Engineer: The target is acyl carrier protein from Bacteroides: MERTEVLSKIQEILADAIDNEDLVLSETSSPSSVDDWDSLVHFNMIMELQSEYGVRFGTAEIQGWCCVGDIITSIIAKV

The starting binder is this nanobody: QVQLQESGGGLVQAGGSLRLSCAASGTIISIDPVGWYRQAPGKERELVAGILGDDITAYADSVKGRFTISRDNAKNTVYLQMNSLKPEDTAVYYCAVRALVLGSGGRWRSYWGQGTQVTVSS

Structure prediction before any mutation:
Amino acid sequence: MERTEVLSKIQEILADAIDNEDLVLSETSSPSSVDDWDSLVHFNMIMELQSEYGVRFGTAEIQGWCCVGDIITSIIAKV
Amino acid sequence: QVQLQESGGGLVQAGGSLRLSCAASGTIISIDPVGWYRQAPGKERELVAGILGDDITAYADSVKGRFTISRDNAKNTVYLQMNSLKPEDTAVYYCAVRALVLGSGGRWRSYWGQGTQVTVSS
């Protein structure tokens, strides 16, 4: 599974959740760097990623994410 | 075989309170995370509150300070306490969960309840 494929999926999910079809993410993107990425959007993203990849994230793992790159790493480690 | 049952809806005057429950039964071992969604007539379904683990919560801006999500792991039940209700809170409320079910080989799957109507009169 390629990191760019996972990045594209996260981008799709977030773009839909914040209603911004022009959203472009990088691995350094974070809630502090992306407008409208609030706690509700973050929760929705987690629900959708767990469903998409058939994975479950732990609470400590989620709280440790600093950026999209960390999320990608978490997904790849579980699939 | 997995049943999610929302309850606690009904008709209430503006300013009033309701407490919704989402109870999981059957062969469910665990539920996590849990989200409460609502759908008003003519509108898209929207996430209003979520809980992950015991204490990671999120709320839509429109309900912050008025709604509180909580869970009882022993009963596999999640609650949404709704205070200071407004007519614009009128909707069918659904719970959605990720659940681990006995016999699934450790796989988590998504489940939705059938909904409970909340009507807030002015």

How do the two sit together?

Analyst: The structures and every effect on binding are computed predictions, not measurements. Residues are numbered sequentially along each chain, without an antibody numbering scheme.

The nanobody covers a mostly helical, largely hydrophobic surface. Its P33 in CDR1 rests on target F43 and M47, and its framework L47 on target L40, F43 and N44. In CDR2, L52 meets target I46, T59 and I62, I56 meets target T59 and Q63, and A58 meets target S39 and L40. In CDR3, R98 lies against target Q50 and hydrogen bonds to its backbone. Target R56, in a loop, touches binder W108 and forms a salt bridge with binder D32. Binder D61 sits near the like charge of target D38.

Engineer: What happens with I to V at position 56 and A to P at position 58, both in CDR2?

Analyst: Predicted affinity decreases sharply. The original pair touches target T59, Q63, S39 and L40, while the mutant has no reliable placement. Valine shortens the side chain and proline may distort the backbone, but their effects cannot be separated. The start remains the baseline.

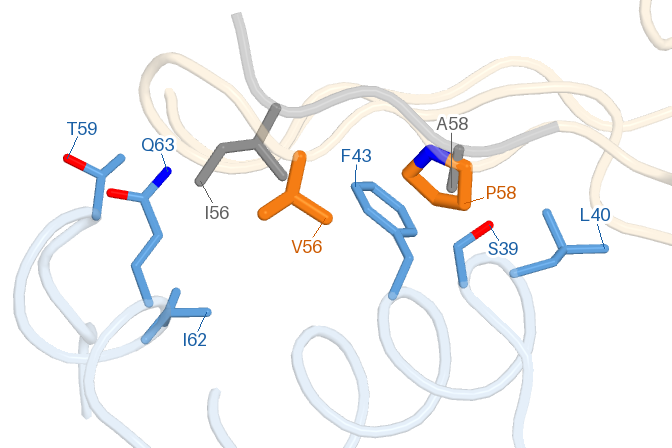
I to V at position 56 and A to P at position 58, overlaid on the earlier pose, with old side chains gray, new ones orange and target residues including L40 and T59 blue. These views use one predicted model apiece and draw its polar contacts as dashes; the text counts only contacts that most of the models share.

Engineer: And G to F at position 50, also in CDR2?

Analyst: That design ranks far lower. The glycine only grazes target F43, and with phenylalanine the binding geometry becomes uncertain. A large ring may be hard to accommodate there.

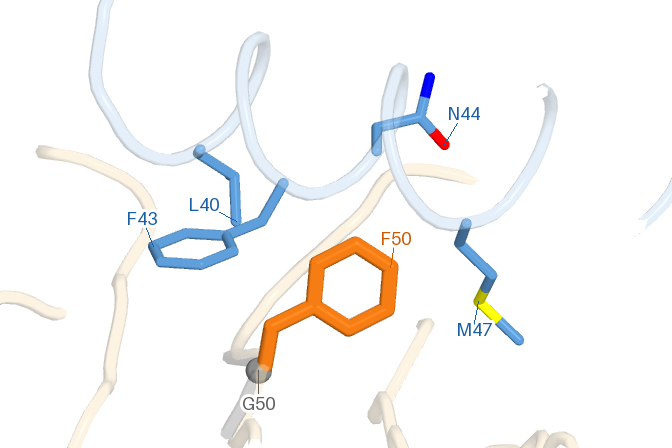
G to F at position 50, with target L40, F43, N44 and M47.

Engineer: In CDR1, what does P to G at position 33 do?

Analyst: It is predicted to weaken binding. Proline lies against target F43 and M47, and no dependable complex emerges with glycine. Removing the ring probably costs both hydrophobic contact and loop rigidity.

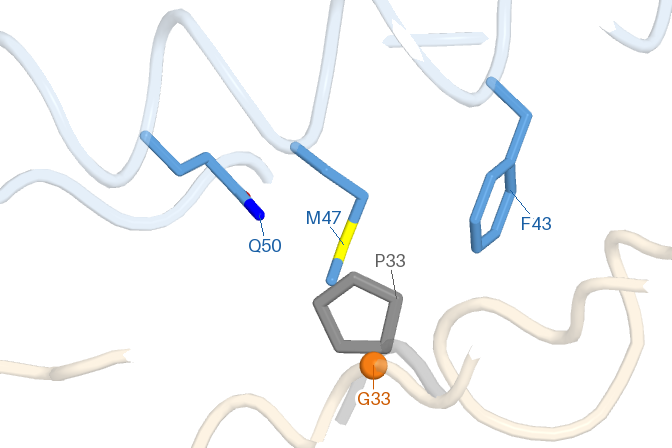
P to G at position 33, with target F43, M47 and Q50.

Engineer: How about L to W at position 52 in CDR2?

Analyst: Predicted binding is reduced. Leucine fits among target I46, T59 and I62, whereas the tryptophan design cannot be placed with confidence. Its broad, rigid ring may suit that patch less well.

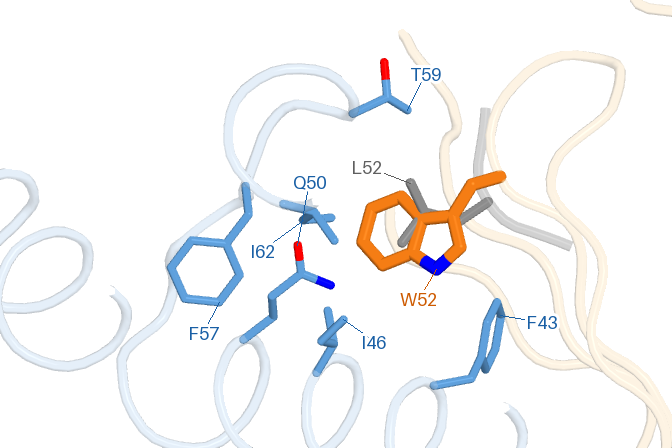
L to W at position 52, with target F43, I46, T59 and I62.

Engineer: What about P to L at position 33?

Analyst: Predicted affinity decreases greatly, and the pose is unresolved. Leucine is hydrophobic too, so the contact with target F43 and M47 seems to need something more, perhaps proline's compact shape or its hold on the backbone.

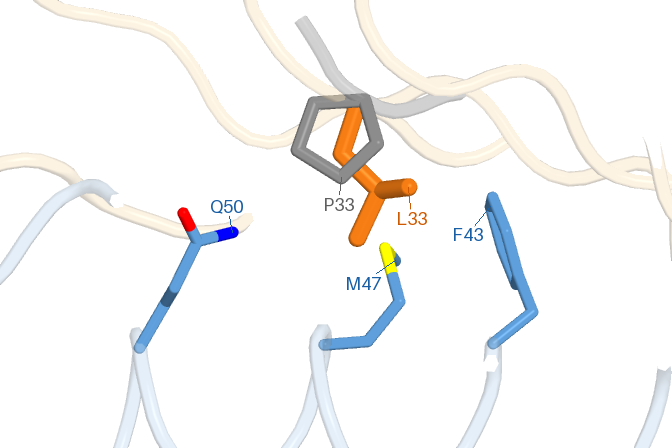
P to L at position 33, overlaid on the earlier pose beside target F43, M47 and Q50.

Engineer: Suppose P to F at position 33 comes with I to W at position 56?

Analyst: The design is far inferior by the score. Large aromatics replace the residues touching target F43, M47, T59 and Q63, and no trustworthy arrangement results. Crowding is plausible at either position.

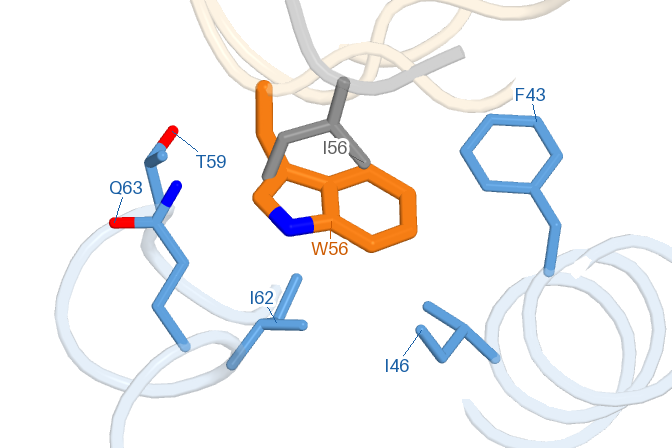
I to W at position 56, with target F43, T59, I62 and Q63.

Engineer: In CDR3, what follows from R to S at position 98?

Analyst: Predicted affinity increases, and this becomes the baseline. Arginine's packing and backbone hydrogen bond at target Q50 give way to a serine hydrogen bond with the same residue. Binder D32 gains a backbone hydrogen bond with target Q50 and packs against target R56, while binder W108 bonds backbone to backbone with target G54. The smaller residue may let its neighbors settle closer.

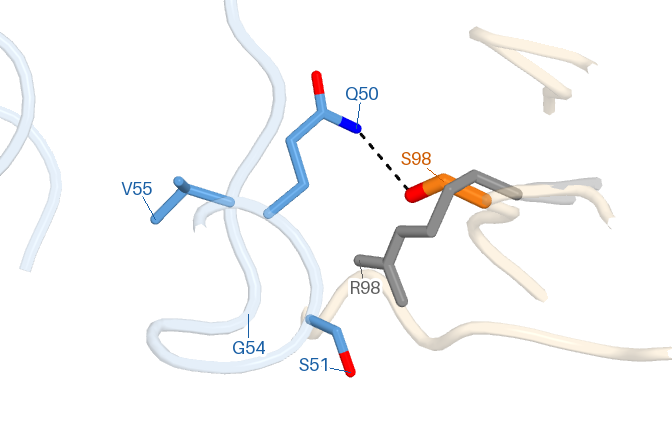
R to S at position 98, with target Q50, S51, G54 and V55.

Engineer: What about L to V at position 52 together with W to H at position 108, in CDR3?

Analyst: Predicted binding is essentially unchanged, so neither mutation is kept. Valine touches target F43 in place of I46, T59 and I62. Histidine retains the backbone bond to target G54 and the packing on V55 and R56, but no longer packs against G54. Binder L47 also loses target N44. Both mutations may be tolerated, or their effects may cancel.

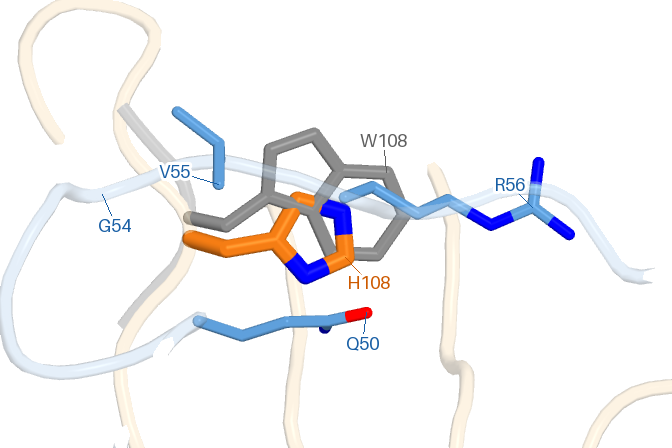
W to H at position 108, with target Q50, G54, V55 and R56.

Engineer: And D to E at position 32 in CDR1?

Analyst: It ranks lower. Glutamate keeps the salt bridge and packing with target R56 but loses the backbone hydrogen bond with target Q50. Binder P33 comes off target F43, and binder L52 trades target T59 and I62 for F43. The charge is the same, so the extra methylene probably shifts the fit.

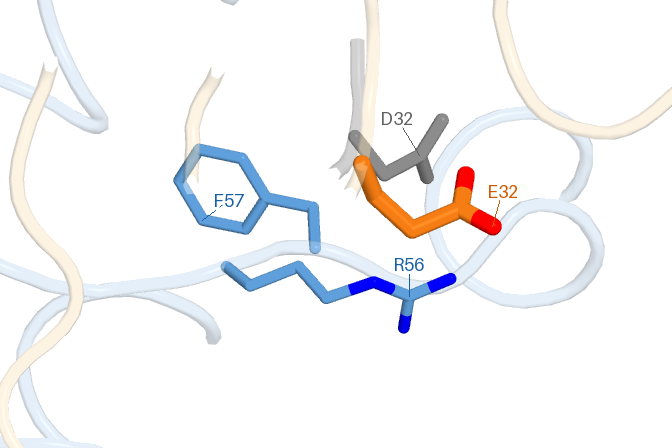
D to E at position 32, with target R56 and F57.

Engineer: How do I to L at position 56 and S to N at position 98 fare?

Analyst: Together they are predicted to strengthen binding, and both enter the baseline. Asparagine keeps a hydrogen bond to target Q50 and adds packing on target M47. Leucine only brushes target Q63, where isoleucine rests on both T59 and Q63. Binder L47 loses target N44, and binder A58 loses target L40. Asparagine's added reach could outweigh these losses, but neither mutation is seen alone.

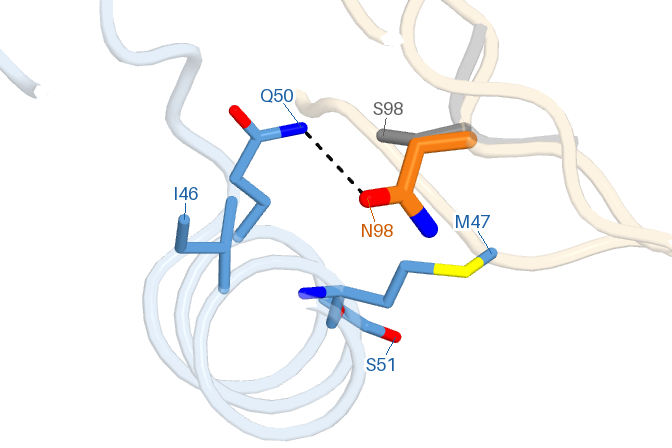
S to N at position 98, with target I46, M47, Q50 and S51.

Engineer: What of P to G at position 33 with N to R at position 98?

Analyst: Predicted binding is greatly reduced. The baseline residues engage target F43, M47 and Q50, and the mutant finds no convincing pose. That agrees with the earlier single mutations, which favor proline over glycine and serine over arginine.

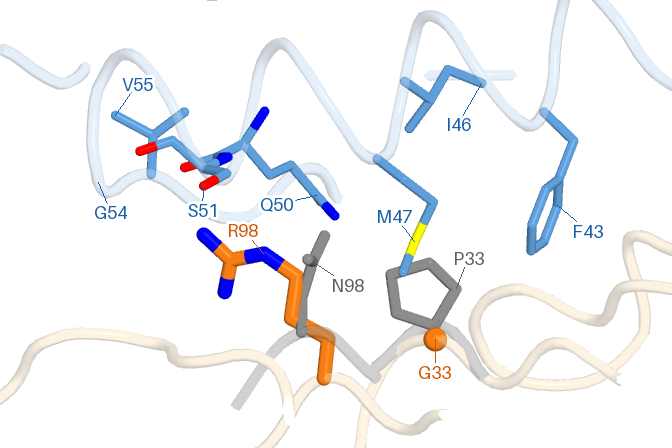
P to G at position 33 and N to R at position 98, with target F43, M47 and Q50.

Engineer: What does W to Y at position 108 do?

Analyst: Predicted affinity decreases. Tyrosine preserves the backbone bond to target G54 and contact with V55 and R56, but gives up packing on G54. Binder L47 and A58 regain target N44 and L40, respectively, without making up the difference. Tryptophan's larger ring system may fit this loop better.

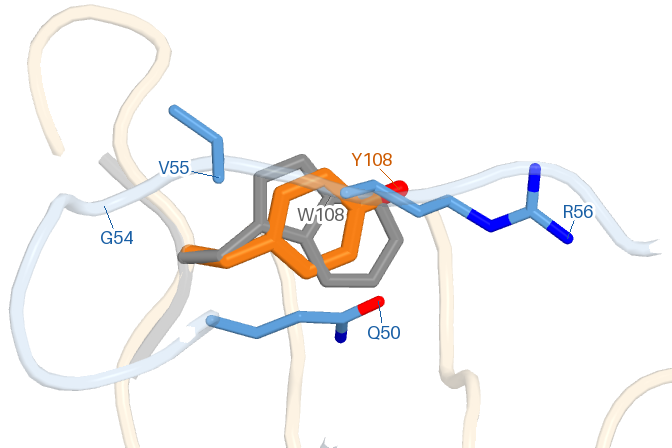
W to Y at position 108, with target Q50, G54, V55 and R56.

Engineer: And N to Q at position 98 plus S to G at position 110, both in CDR3?

Analyst: That ranks much lower. Glutamine packs against target M47 and bonds to its backbone, but lacks the bond to Q50. Glycine removes serine's hydrogen bond to target S51. Although binder A58 regains target L40, binder D32, R107 and W108 lose hydrogen bonds with target Q50, E52 and G54, respectively. Either mutation could be loosening this polar network.

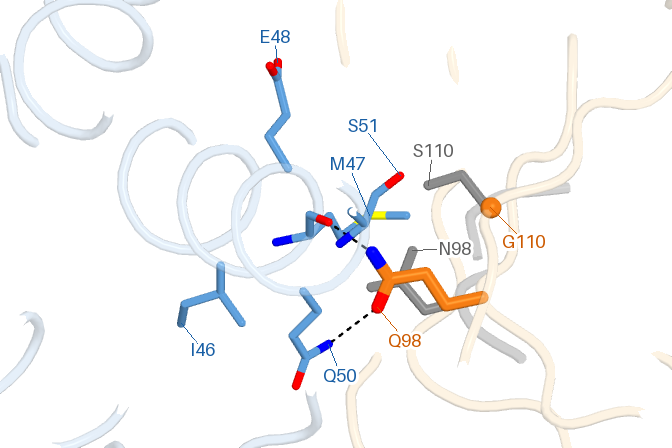
N to Q at position 98 and S to G at position 110, with target M47, Q50 and S51.

Engineer: How about D to L at position 32 with L to F at position 52?

Analyst: The pair is predicted to weaken binding severely, leaving the complex ill defined. Leucine cannot form aspartate's salt bridge to target R56, and phenylalanine may crowd target I46, T59 and I62. How much each contributes is unknown.

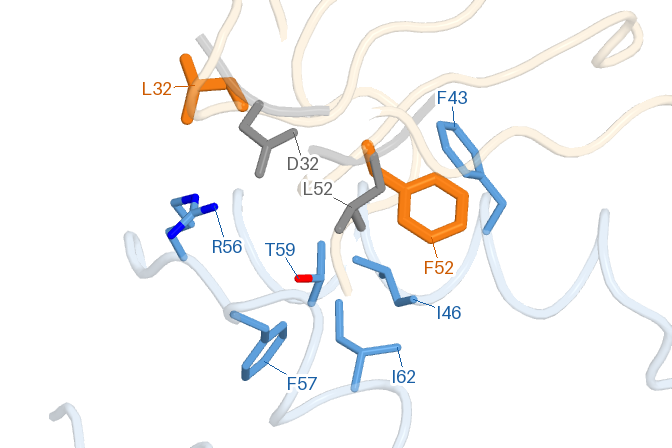
D to L at position 32 and L to F at position 52, overlaid on the earlier pose near target I46, R56, T59 and I62.

Engineer: What does G to F at position 50 do on the present baseline?

Analyst: It is inferior by the score. This time there is a clear pose, with the ring against target L40, F43, N44 and M47, where glycine hardly reaches F43. Binder L47, L56 and A58 gain contacts too. However, binder P33 and L47 both lose target F43, and binder D32 stops packing on target R56. The ring seems to displace more valuable contacts than it adds.

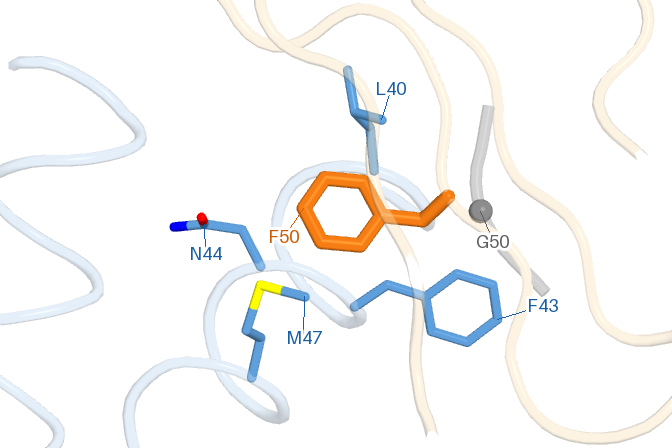
G to F at position 50, beside target L40, F43, N44 and M47.

Engineer: And G to D at position 50?

Analyst: Predicted affinity decreases steeply, with no credible docking. Aspartate would put a charge beside hydrophobic target F43, probably shedding water without finding a partner.

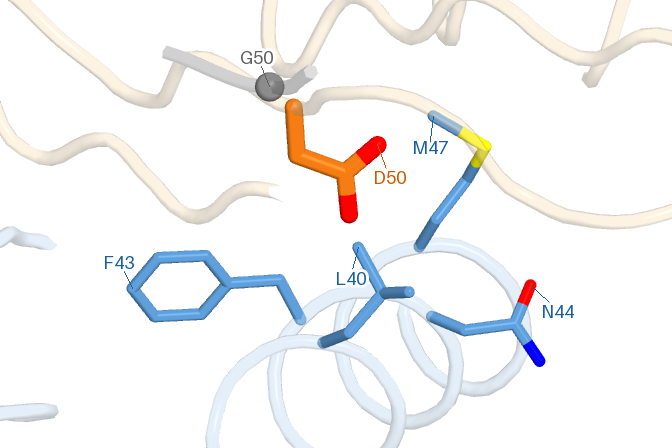
G to D at position 50, with target L40, F43, N44 and M47.

Engineer: What happens with V to Y at position 34 in CDR1?

Analyst: Predicted binding is improved, and tyrosine joins the baseline. Both residues only skim target F43, so direct contact does not explain it. Binder L47 gains target N44 and binder A58 gains target L40 and F43, while binder L52 loses target I46. Tyrosine may act indirectly, changing how the nanobody seats itself.

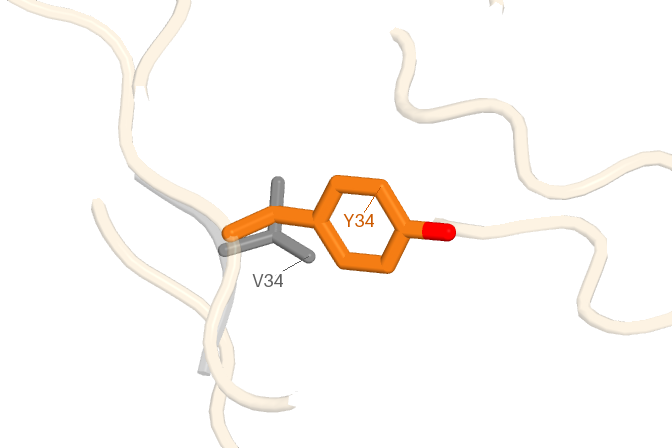
V to Y at position 34, with no target residue near enough to draw.

Engineer: And W to L at position 108?

Analyst: The design ranks far lower, so tryptophan stays. Leucine keeps the backbone bond to target G54 and the packing on G54, V55 and R56, and also reaches target Q50. Elsewhere, target M47 loses its packing with binder Y37 and its backbone hydrogen bond with binder N98. A flat aromatic face may support the wider interface in a way leucine cannot.

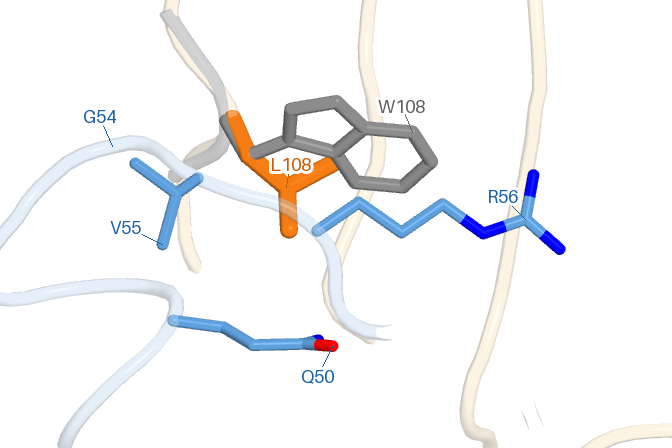
W to L at position 108, with target Q50, G54, V55 and R56.

Engineer: Which design is best overall?

Analyst: The one carrying V to Y at position 34, I to L at position 56 and R to N at position 98. It ranks far higher than the start, and its predicted interface is confident.

Its sequence is: QVQLQESGGGLVQAGGSLRLSCAASGTIISIDPYGWYRQAPGKERELVAGILGDDLTAYADSVKGRFTISRDNAKNTVYLQMNSLKPEDTAVYYCAVNALVLGSGGRWRSYWGQGTQVTVSS

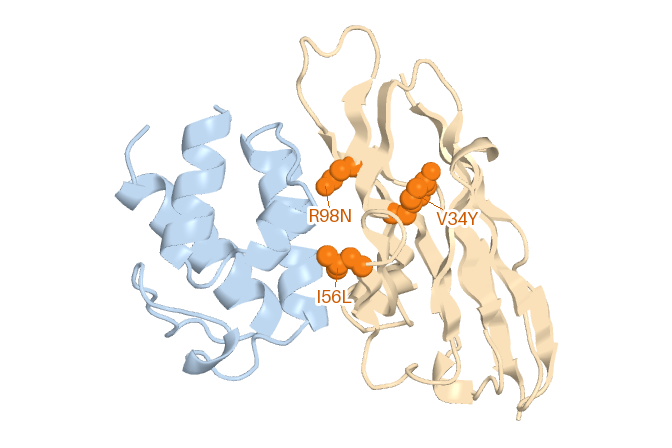
The whole final complex, with the target pale blue, the binder pale orange and side chains that differ from the start as orange spheres.

Engineer: So what does this target want from a binder?

Analyst: The predictions favor compact hydrophobic side chains around target F43, supplied by binder P33, L47, L52, L56 and A58, with glycine leaving room at binder position 50. They also favor tyrosine at position 34, apparently for indirect reasons.

Around that core, they favor polar groups with suitable reach. Binder D32 pairs with target R56, and a short polar residue at binder position 98 bonds to target Q50. Binder Y37 bonds to target N44, binder S110 to target S51, and binder R107 to the backbone of target E52 and Y53. Against the target loop from G54 to R56, tryptophan at binder position 108 is preferred to tyrosine or leucine, though histidine may be tolerated.

In the binder, the predictions argue against replacing P33, lengthening D32, putting a large ring or a negative charge at position 50, or using tryptophan at 52 or arginine at 98. They favor preserving the fit around target F43, M47 and Q50 over simply adding contacts.